# Mutating a minibinder against a metal-dependent protein hydrolase

The target was a metal-dependent protein hydrolase from Strongyloidea, possibly a single domain of it.

Target sequence: MAGLIGTHNGKFHCDEVFACFMLKRLNQFRDYNVLRTRDPTALGKCDVVVDVGGVYDHAHKRYDHHQKEFAETMQTLGVLDFNTKLSSAGLVYAHYGRQLIAEILGLCHDDKMVGIFYRKLYETFVEGIDAIDNGIPQYDGTPR

Starting binder sequence: DDFDESEEDKFEKLFIIIRDEMLSMLFSGKALKKKAKFYDKKYDKIKKKFKKKRDEEDALDEFVKDFFKLFMEAVKELQ

A model of the two together, with the target as the first chain:
Amino acid sequence: MAGLIGTHNGKFHCDEVFACFMLKRLNQFRDYNVLRTRDPTALGKCDVVVDVGGVYDHAHKRYDHHQKEFAETMQTLGVLDFNTKLSSAGLVYAHYGRQLIAEILGLCHDDKMVGIFYRKLYETFVEGIDAIDNGIPQYDGTPR
Amino acid sequence: DDFDESEEDKFEKLFIIIRDEMLSMLFSGKALKKKAKFYDKKYDKIKKKFKKKRDEEDALDEFVKDFFKLFMEAVKELQ
């Protein structure tokens, strides 16, 4: 049975586009379908939700960053020494980036190159997405 | 920071795979399919620039940043 990845139905931004790409590239989510909605009932049925819903909760696979009190960074999550506030792409990368790299390159999870590349890809690419998306923090809840 | 040449080559490979698969995802959608050739030409230009500058300091970081700008442009056009 195919799972669901929920996200907002507003304008496309690099944040949720890359977040959805990362999730769908992972073996565990590759057959999941993307559902674009803001309906809380529909989102509640999704196995993973990114960039909507106002909740960051990894245990329930909820990765929004728009809530007013959200202030997590790679450093506060203890995964890398970077202080840029995370977008949904940053949150998904924080939790799944090592797995993504290992699965793309066919490496064991504990290969030292996974950790090296996890840092480099964040520094050169993903942090840029986090930085741009956080340029509009006052629009919490605004349609995207 | 502690990349030797072998590690740089492997990271380049990783990033090229991500770039190609993400572009495939984006351009398989109806909205961007018509523009695939346009973006292919732009990515080829970035790749040519990188090949010419491959031995220069920060060439790989510049390559990634050039792609990032083009990724942002493509996503804006999904609207």

Every structure and binding effect described here was predicted by computation rather than measured.

## Step 1: M22F

M22, in the binder's first helix, lay against the target's aromatic F18, F21 and F125. With M22F, predicted binding weakened relative to the incumbent, the best design so far, here the starting sequence.

The ring reached target V17 but gave up F125. Contacts shifted elsewhere too, with binder F71 and V75 both losing V17. A rigid ring probably fitted this space less readily than flexible methionine.

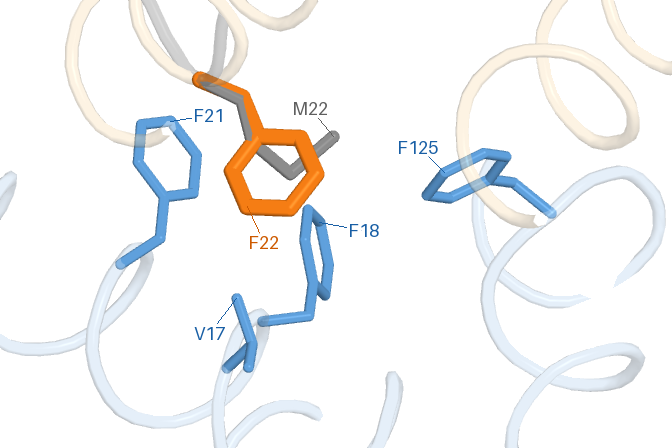
M22F with target V17, F18, F21 and F125; in close-ups the old side chain is gray, the new one orange and target residues blue. The close-ups each come from a single predicted structure, whose polar contacts are dashed; some don't hold up in repeat predictions, and the text doesn't count them.

## Step 2: Q79N

The binder's last residue, Q79, touched target K11 and F12 and hydrogen-bonded to the backbone of F12. In the Q79N variant, predicted recognition of the target was better, and it became the incumbent.

Asparagine kept the same partners and hydrogen bond, so the contacts did not explain the gain. The shorter side chain may have held its amide in place with less loss of freedom.

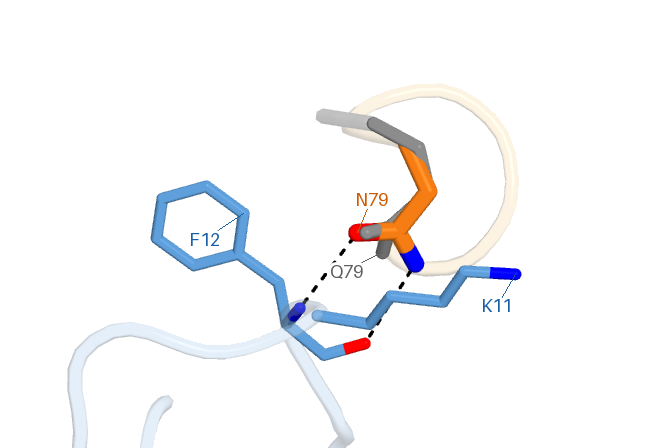
Q79N with target K11 and F12.

## Step 3: M22F and K30M

M22F was paired with K30M in the binder's second helix. M22 had rested among target F18, F21 and F125, while K30 had no lasting partner. Against the target, this form was predicted to perform worse than the incumbent.

Binder F22 again traded F125 for V17, which binder F71 lost, and M30 stayed clear of the target. The result echoed step 1, although K30M may also have contributed.

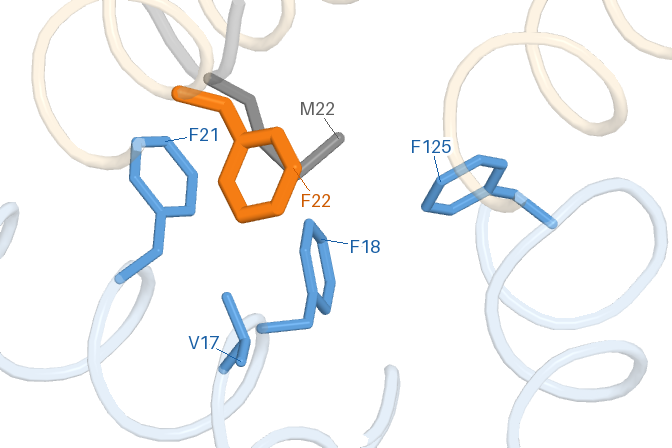
M22F with target V17, F18, F21 and F125.

## Step 4: E21P and V75K

Binder E21, in the first helix, touched target F21 and formed a salt bridge with R25. Binder V75, in the third, met target F12, H13, C14 and V17. Carrying E21P and V75K, the modelled complex appeared far less stable than the incumbent's.

No reliable binding arrangement emerged. Proline disrupts helices and cannot form the salt bridge, while lysine brings charge to a largely nonpolar patch. Either could have been responsible.

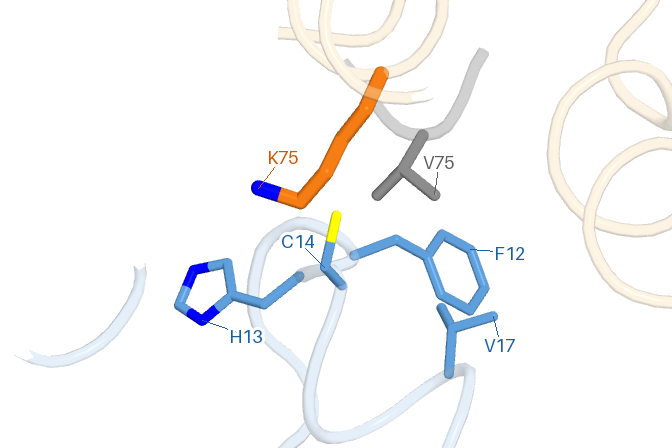
V75K with target F12, H13, C14 and V17.

## Step 5: M25F

M25, in the binder's first helix, leaned on target F21. With M25F, binding was expected to stay about level with the incumbent, which was retained.

The ring kept F21 and added target C20. There was apparently room for it, but the extra contact brought no clear benefit.

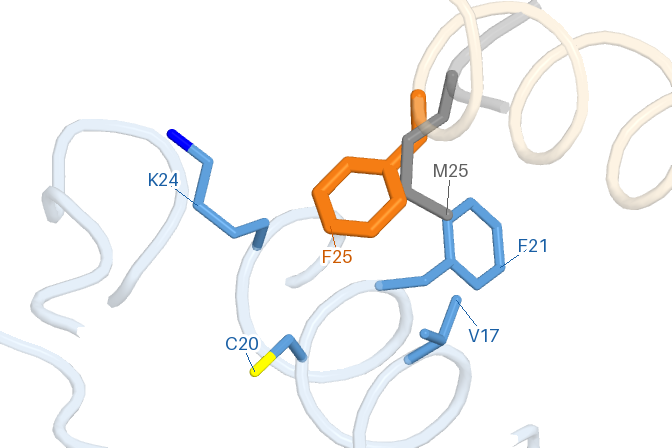
M25F with target V17, C20, F21 and K24.

## Step 6: K69D and M72S

In the binder's third helix, K69 grazed target Y139, and M72 lay against target C14 and I132. With K69D and M72S, predicted binding was essentially unchanged, and the incumbent stayed.

D69 had no persistent contact, and S72 only brushed C14. Tolerance of both a charge reversal and a much smaller side chain suggested that these positions contributed little, unless their effects cancelled.

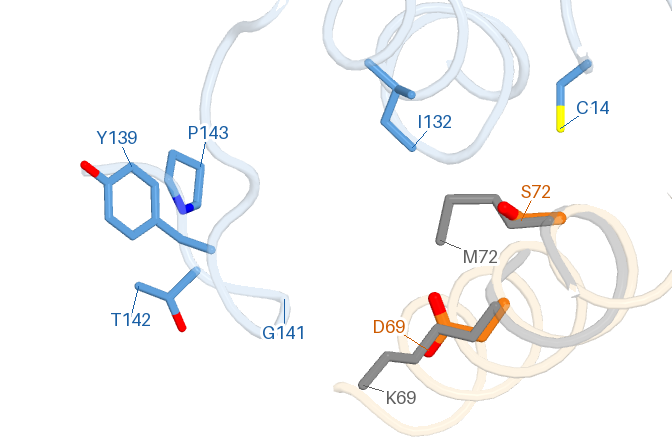
M72S and K69D with target C14, I132, Y139, G141, T142 and P143.

## Step 7: L14Y and F71V

Binder L14, in the first helix, nestled among target I101, I104, L105 and F117. Binder F71, in the third, contacted target C14, V17, F125 and I129. In the variant with L14Y and F71V, predicted recognition was far poorer.

The binder could not be placed with confidence. Tyrosine may have crowded the leucine's site, or valine may have left a cavity where the ring had been; the pairing left this open.

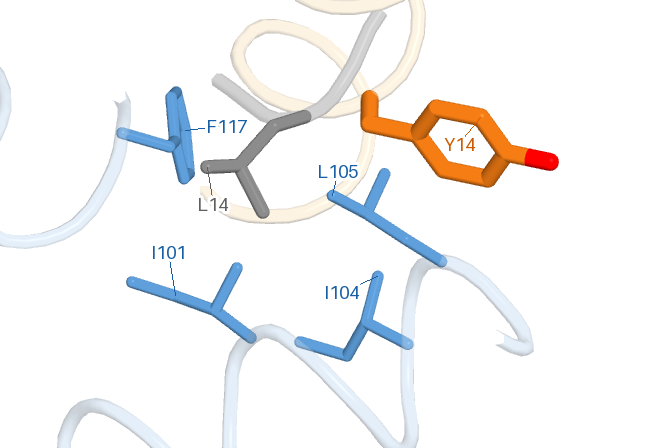
L14Y with target I101, I104, L105 and F117.

## Step 8: E7Y and F15Y

In the binder's first helix, E7 touched target M113, and F15 rested on target L121 and F125. The form with E7Y and F15Y was predicted to perform far worse than the incumbent.

Y7 added target I116 and F117, but Y15 lost steady contact altogether. Binder I18 also lost target I104, and binder M22 and V64 lost F125. A hydroxyl at position 15 plausibly suited this nonpolar surface poorly, though neither mutation was tested alone.

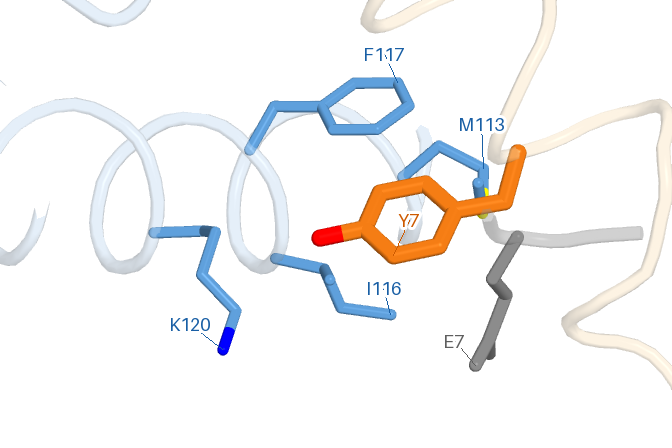
E7Y with target M113, I116, F117 and K120.

## Step 9: K30M

Binder K30, which had no regular contact with the target, was now mutated alone. Carrying K30M, the modelled complex appeared less stable than the incumbent's.

Methionine reached target F12, so the contacts offered no explanation for the decline. Lysine may have served the binder's own structure or charge balance.

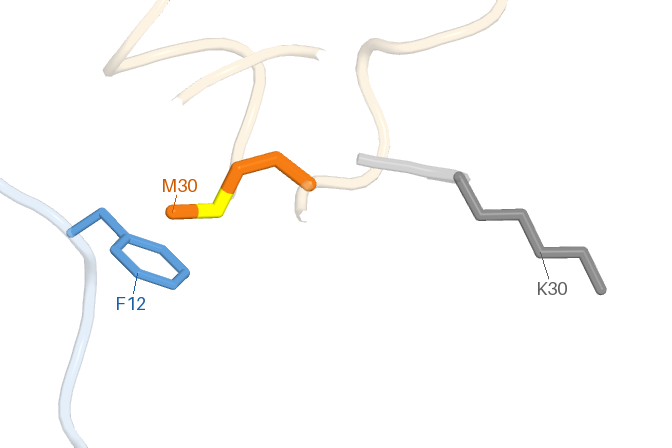
K30M with target F12, the old binder laid onto the new pose.

## Step 10: I17Y and V75W

I17, in the binder's first helix, touched target I104, while binder V75 sat against target F12, H13, C14 and V17. With I17Y and V75W, binding was expected to decrease sharply relative to the incumbent.

Y17 kept I104, reached target F21 and hydrogen-bonded to target R25, but W75 lost F12. Binder E21, F15 and V64 also lost contact with target R25, L121 and F125, respectively. One or both bulky rings probably unsettled the wider fit.

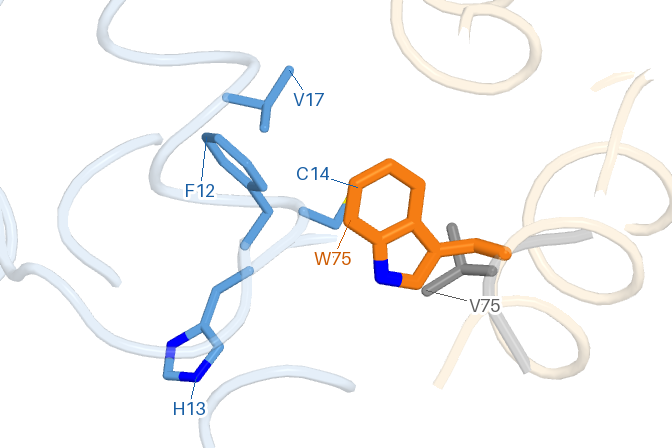
V75W with target F12, H13, C14 and V17, the old binder laid onto the new pose.

## Step 11: V75S

Binder V75, beside target F12, H13, C14 and V17, was next mutated by itself. With V75S, predicted binding weakened greatly relative to the incumbent.

Serine retained only C14, and a new contact between binder L26 and target V17 did not compensate. Together with the lysine and tryptophan variants, this suggested a site suited to a compact, nonpolar side chain.

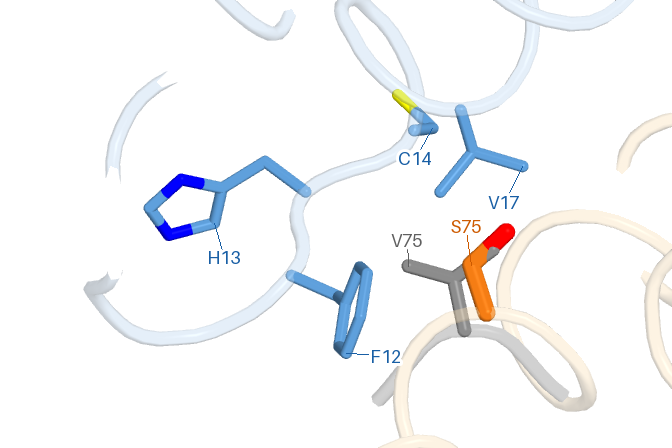
V75S with target F12, H13, C14 and V17.

## Step 12: L14F and F71I

These mutations revisited binder L14, among target I101, I104, L105 and F117, and binder F71, against target C14, V17, F125 and I129. In the variant with L14F and F71I, predicted recognition was much poorer.

As in step 7, no dependable placement was found. Both replacements were purely hydrophobic, which pointed to size and shape, although the two positions again could not be separated.

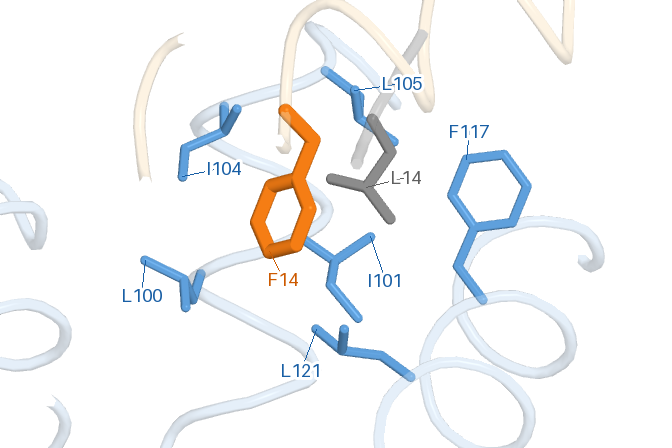
L14F with target L100, I101, I104, L105, F117 and L121.

## Step 13: K65H

K65, in the binder's third helix, made only glancing contact with target Y139. The K65H form was predicted to perform on a par with the incumbent and was not carried forward.

Histidine had no stable partner on the target. Like nearby binder position 69, this site seemed peripheral.

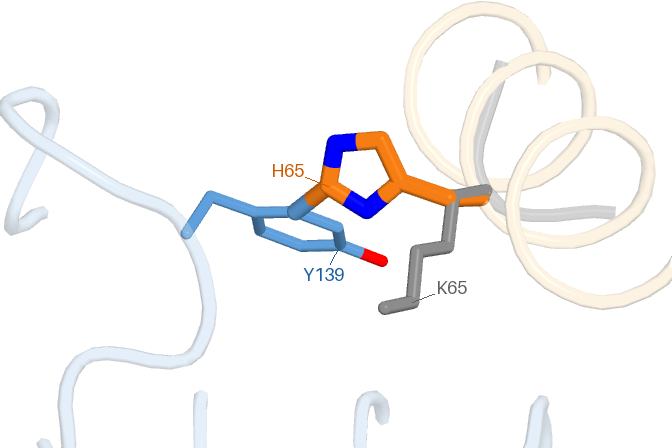
K65H with target Y139.

## Step 14: F11Q

F11, in the binder's first helix, lay across target F117, K120 and L121. Carrying F11Q, the modelled complex appeared much less stable than the incumbent's.

Glutamine kept F117 and K120 but lost L121, and binder F3 came away from target I116, F117 and K120. The ring had probably both covered nonpolar surface and steadied the binder's N-terminal region.

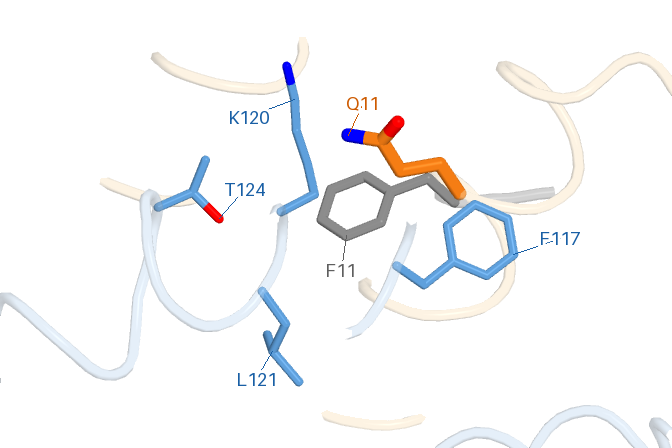
F11Q with target F117, K120, L121 and T124.

## Step 15: F71Y

Binder F71, against target C14, V17, F125 and I129, was now mutated alone. With F71Y, binding was expected to remain about level, and the incumbent was kept.

Tyrosine held C14, V17 and F125 and hydrogen-bonded to the target backbone at C14 and F18. It lost I129, and binder M22 lost F125. The preserved ring and satisfied hydroxyl probably made the mutation tolerable.

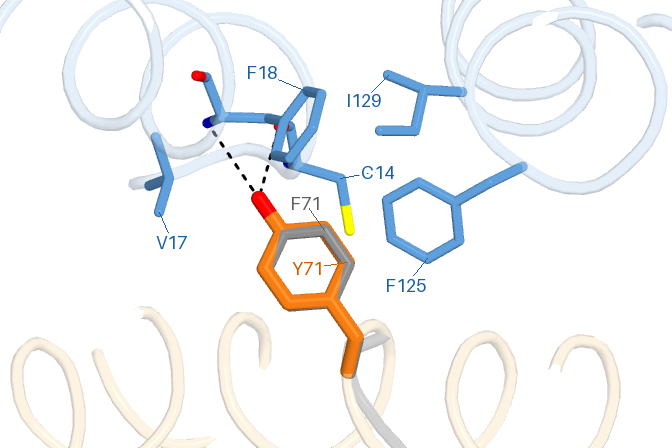
F71Y with target C14, V17, F18, F125 and I129.

## Step 16: F11M and E62D

Binder F11 contacted target F117, K120 and L121, whereas E62, in the binder's third helix, had no consistent partner. With F11M and E62D, predicted binding weakened relative to the incumbent.

M11 kept the ring's partners and D62 remained off the interface, while binder M22 lost target F125. The decline was smaller than with F11Q, consistent with methionine partly replacing the ring's nonpolar surface. Aspartate, which favors helices less than glutamate, may also have mattered.

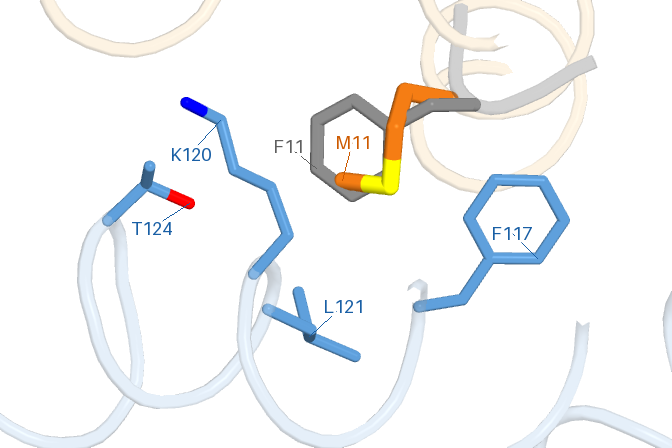
F11M with target F117, K120, L121 and T124.

## Step 17: R19L and G29Q

Neither R19, in the binder's first helix, nor G29, in the following loop, had steadily engaged the target. In the variant with R19L and G29Q, predicted recognition was far better, and it became the incumbent.

L19 settled against target F125, while Q29 stayed off the interface. Binder F11 and F15 gained target T124, and binder I18 gained target F18. Meanwhile, binder D61 lost its salt bridge to target K120, and binder V64 left T124 and F125. Leucine plausibly extended the hydrophobic face, and glutamine may have stiffened the loop, but neither could be credited alone.

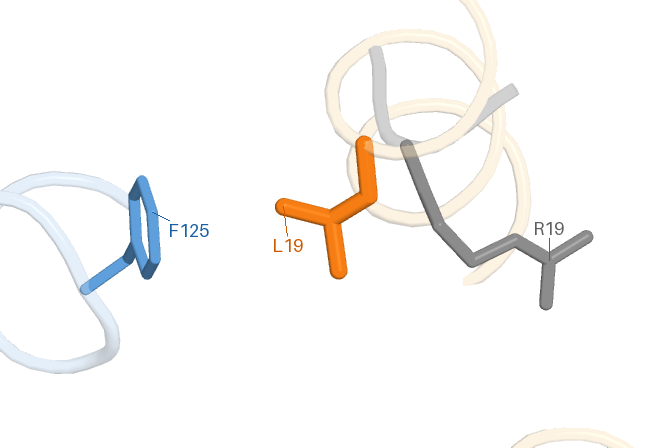
R19L with target F125.

## Step 18: M25F and K30M

On the new incumbent, these mutations replaced binder M25, which touched target F21, and binder K30, which lacked a steady partner. This form was predicted to perform worse than the incumbent.

F25 spread over target V17, C20, F21 and K24, and M30 reached target F12, but binder I18 lost F21. Since M25F alone had been neutral and K30M alone unfavorable on the earlier incumbent, K30M was the likelier cause.

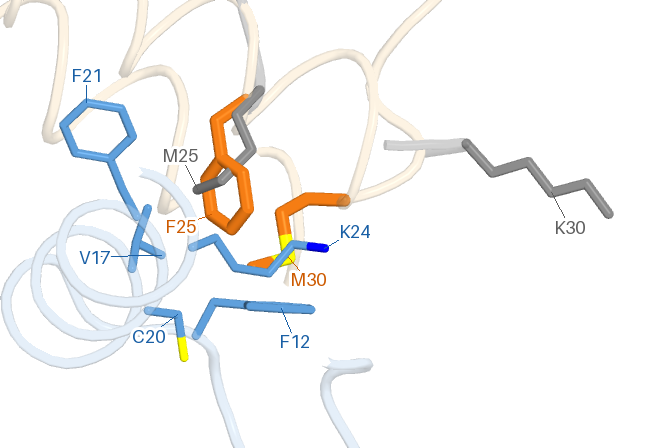
M25F and K30M with target F12, V17, C20, F21 and K24.

## The final design and the target's preferences

The best design came from step 17 and carried R19L, G29Q and Q79N. It was predicted to bind far better than the starting design, with a confidently modelled interface.

Final binder sequence: DDFDESEEDKFEKLFIIILDEMLSMLFSQKALKKKAKFYDKKYDKIKKKFKKKRDEEDALDEFVKDFFKLFMEAVKELN

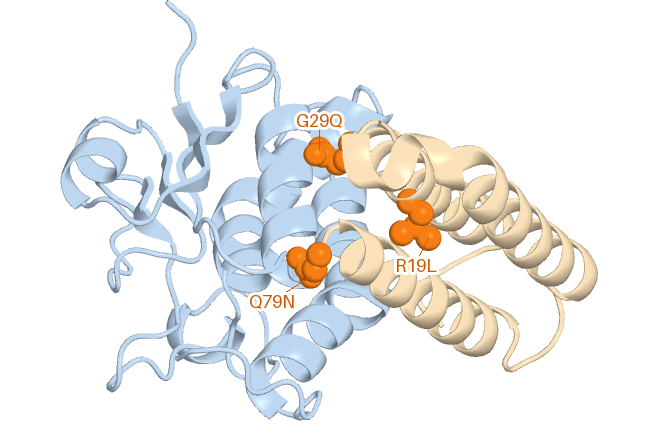
The whole final complex, with the target pale blue, the binder pale orange and side chains that differ from the start as orange spheres.

The predictions favored a closely fitted hydrophobic face on the binder's first and third helices. On the first, they favored phenylalanine at 11 against target F117, K120, L121 and T124, flexible methionine at 22 against target F18 and F21, and leucine at 19 against target F125, the last tested only alongside G29Q. Binder L14 and F15 were best retained, although the evidence came from paired mutations. Binder I18 and F68 also lay in the interface but went untested.

On the third helix, the predictions favored an aromatic ring at 71 and compact, nonpolar valine at 75, near target C14. Among polar contacts, they favored asparagine at 79 bonding to the backbone of target F12; the salt bridge from binder E21 to target R25 also persisted. Binder positions 25, 65, 69 and 72 tolerated the changes tried.

The predictions disfavored glutamine at 11, serine at 75, phenylalanine at 22, methionine at 30, and a ring at 14 combined with a smaller residue at 71. Added contacts did not by themselves improve predicted binding, particularly when established ones were lost.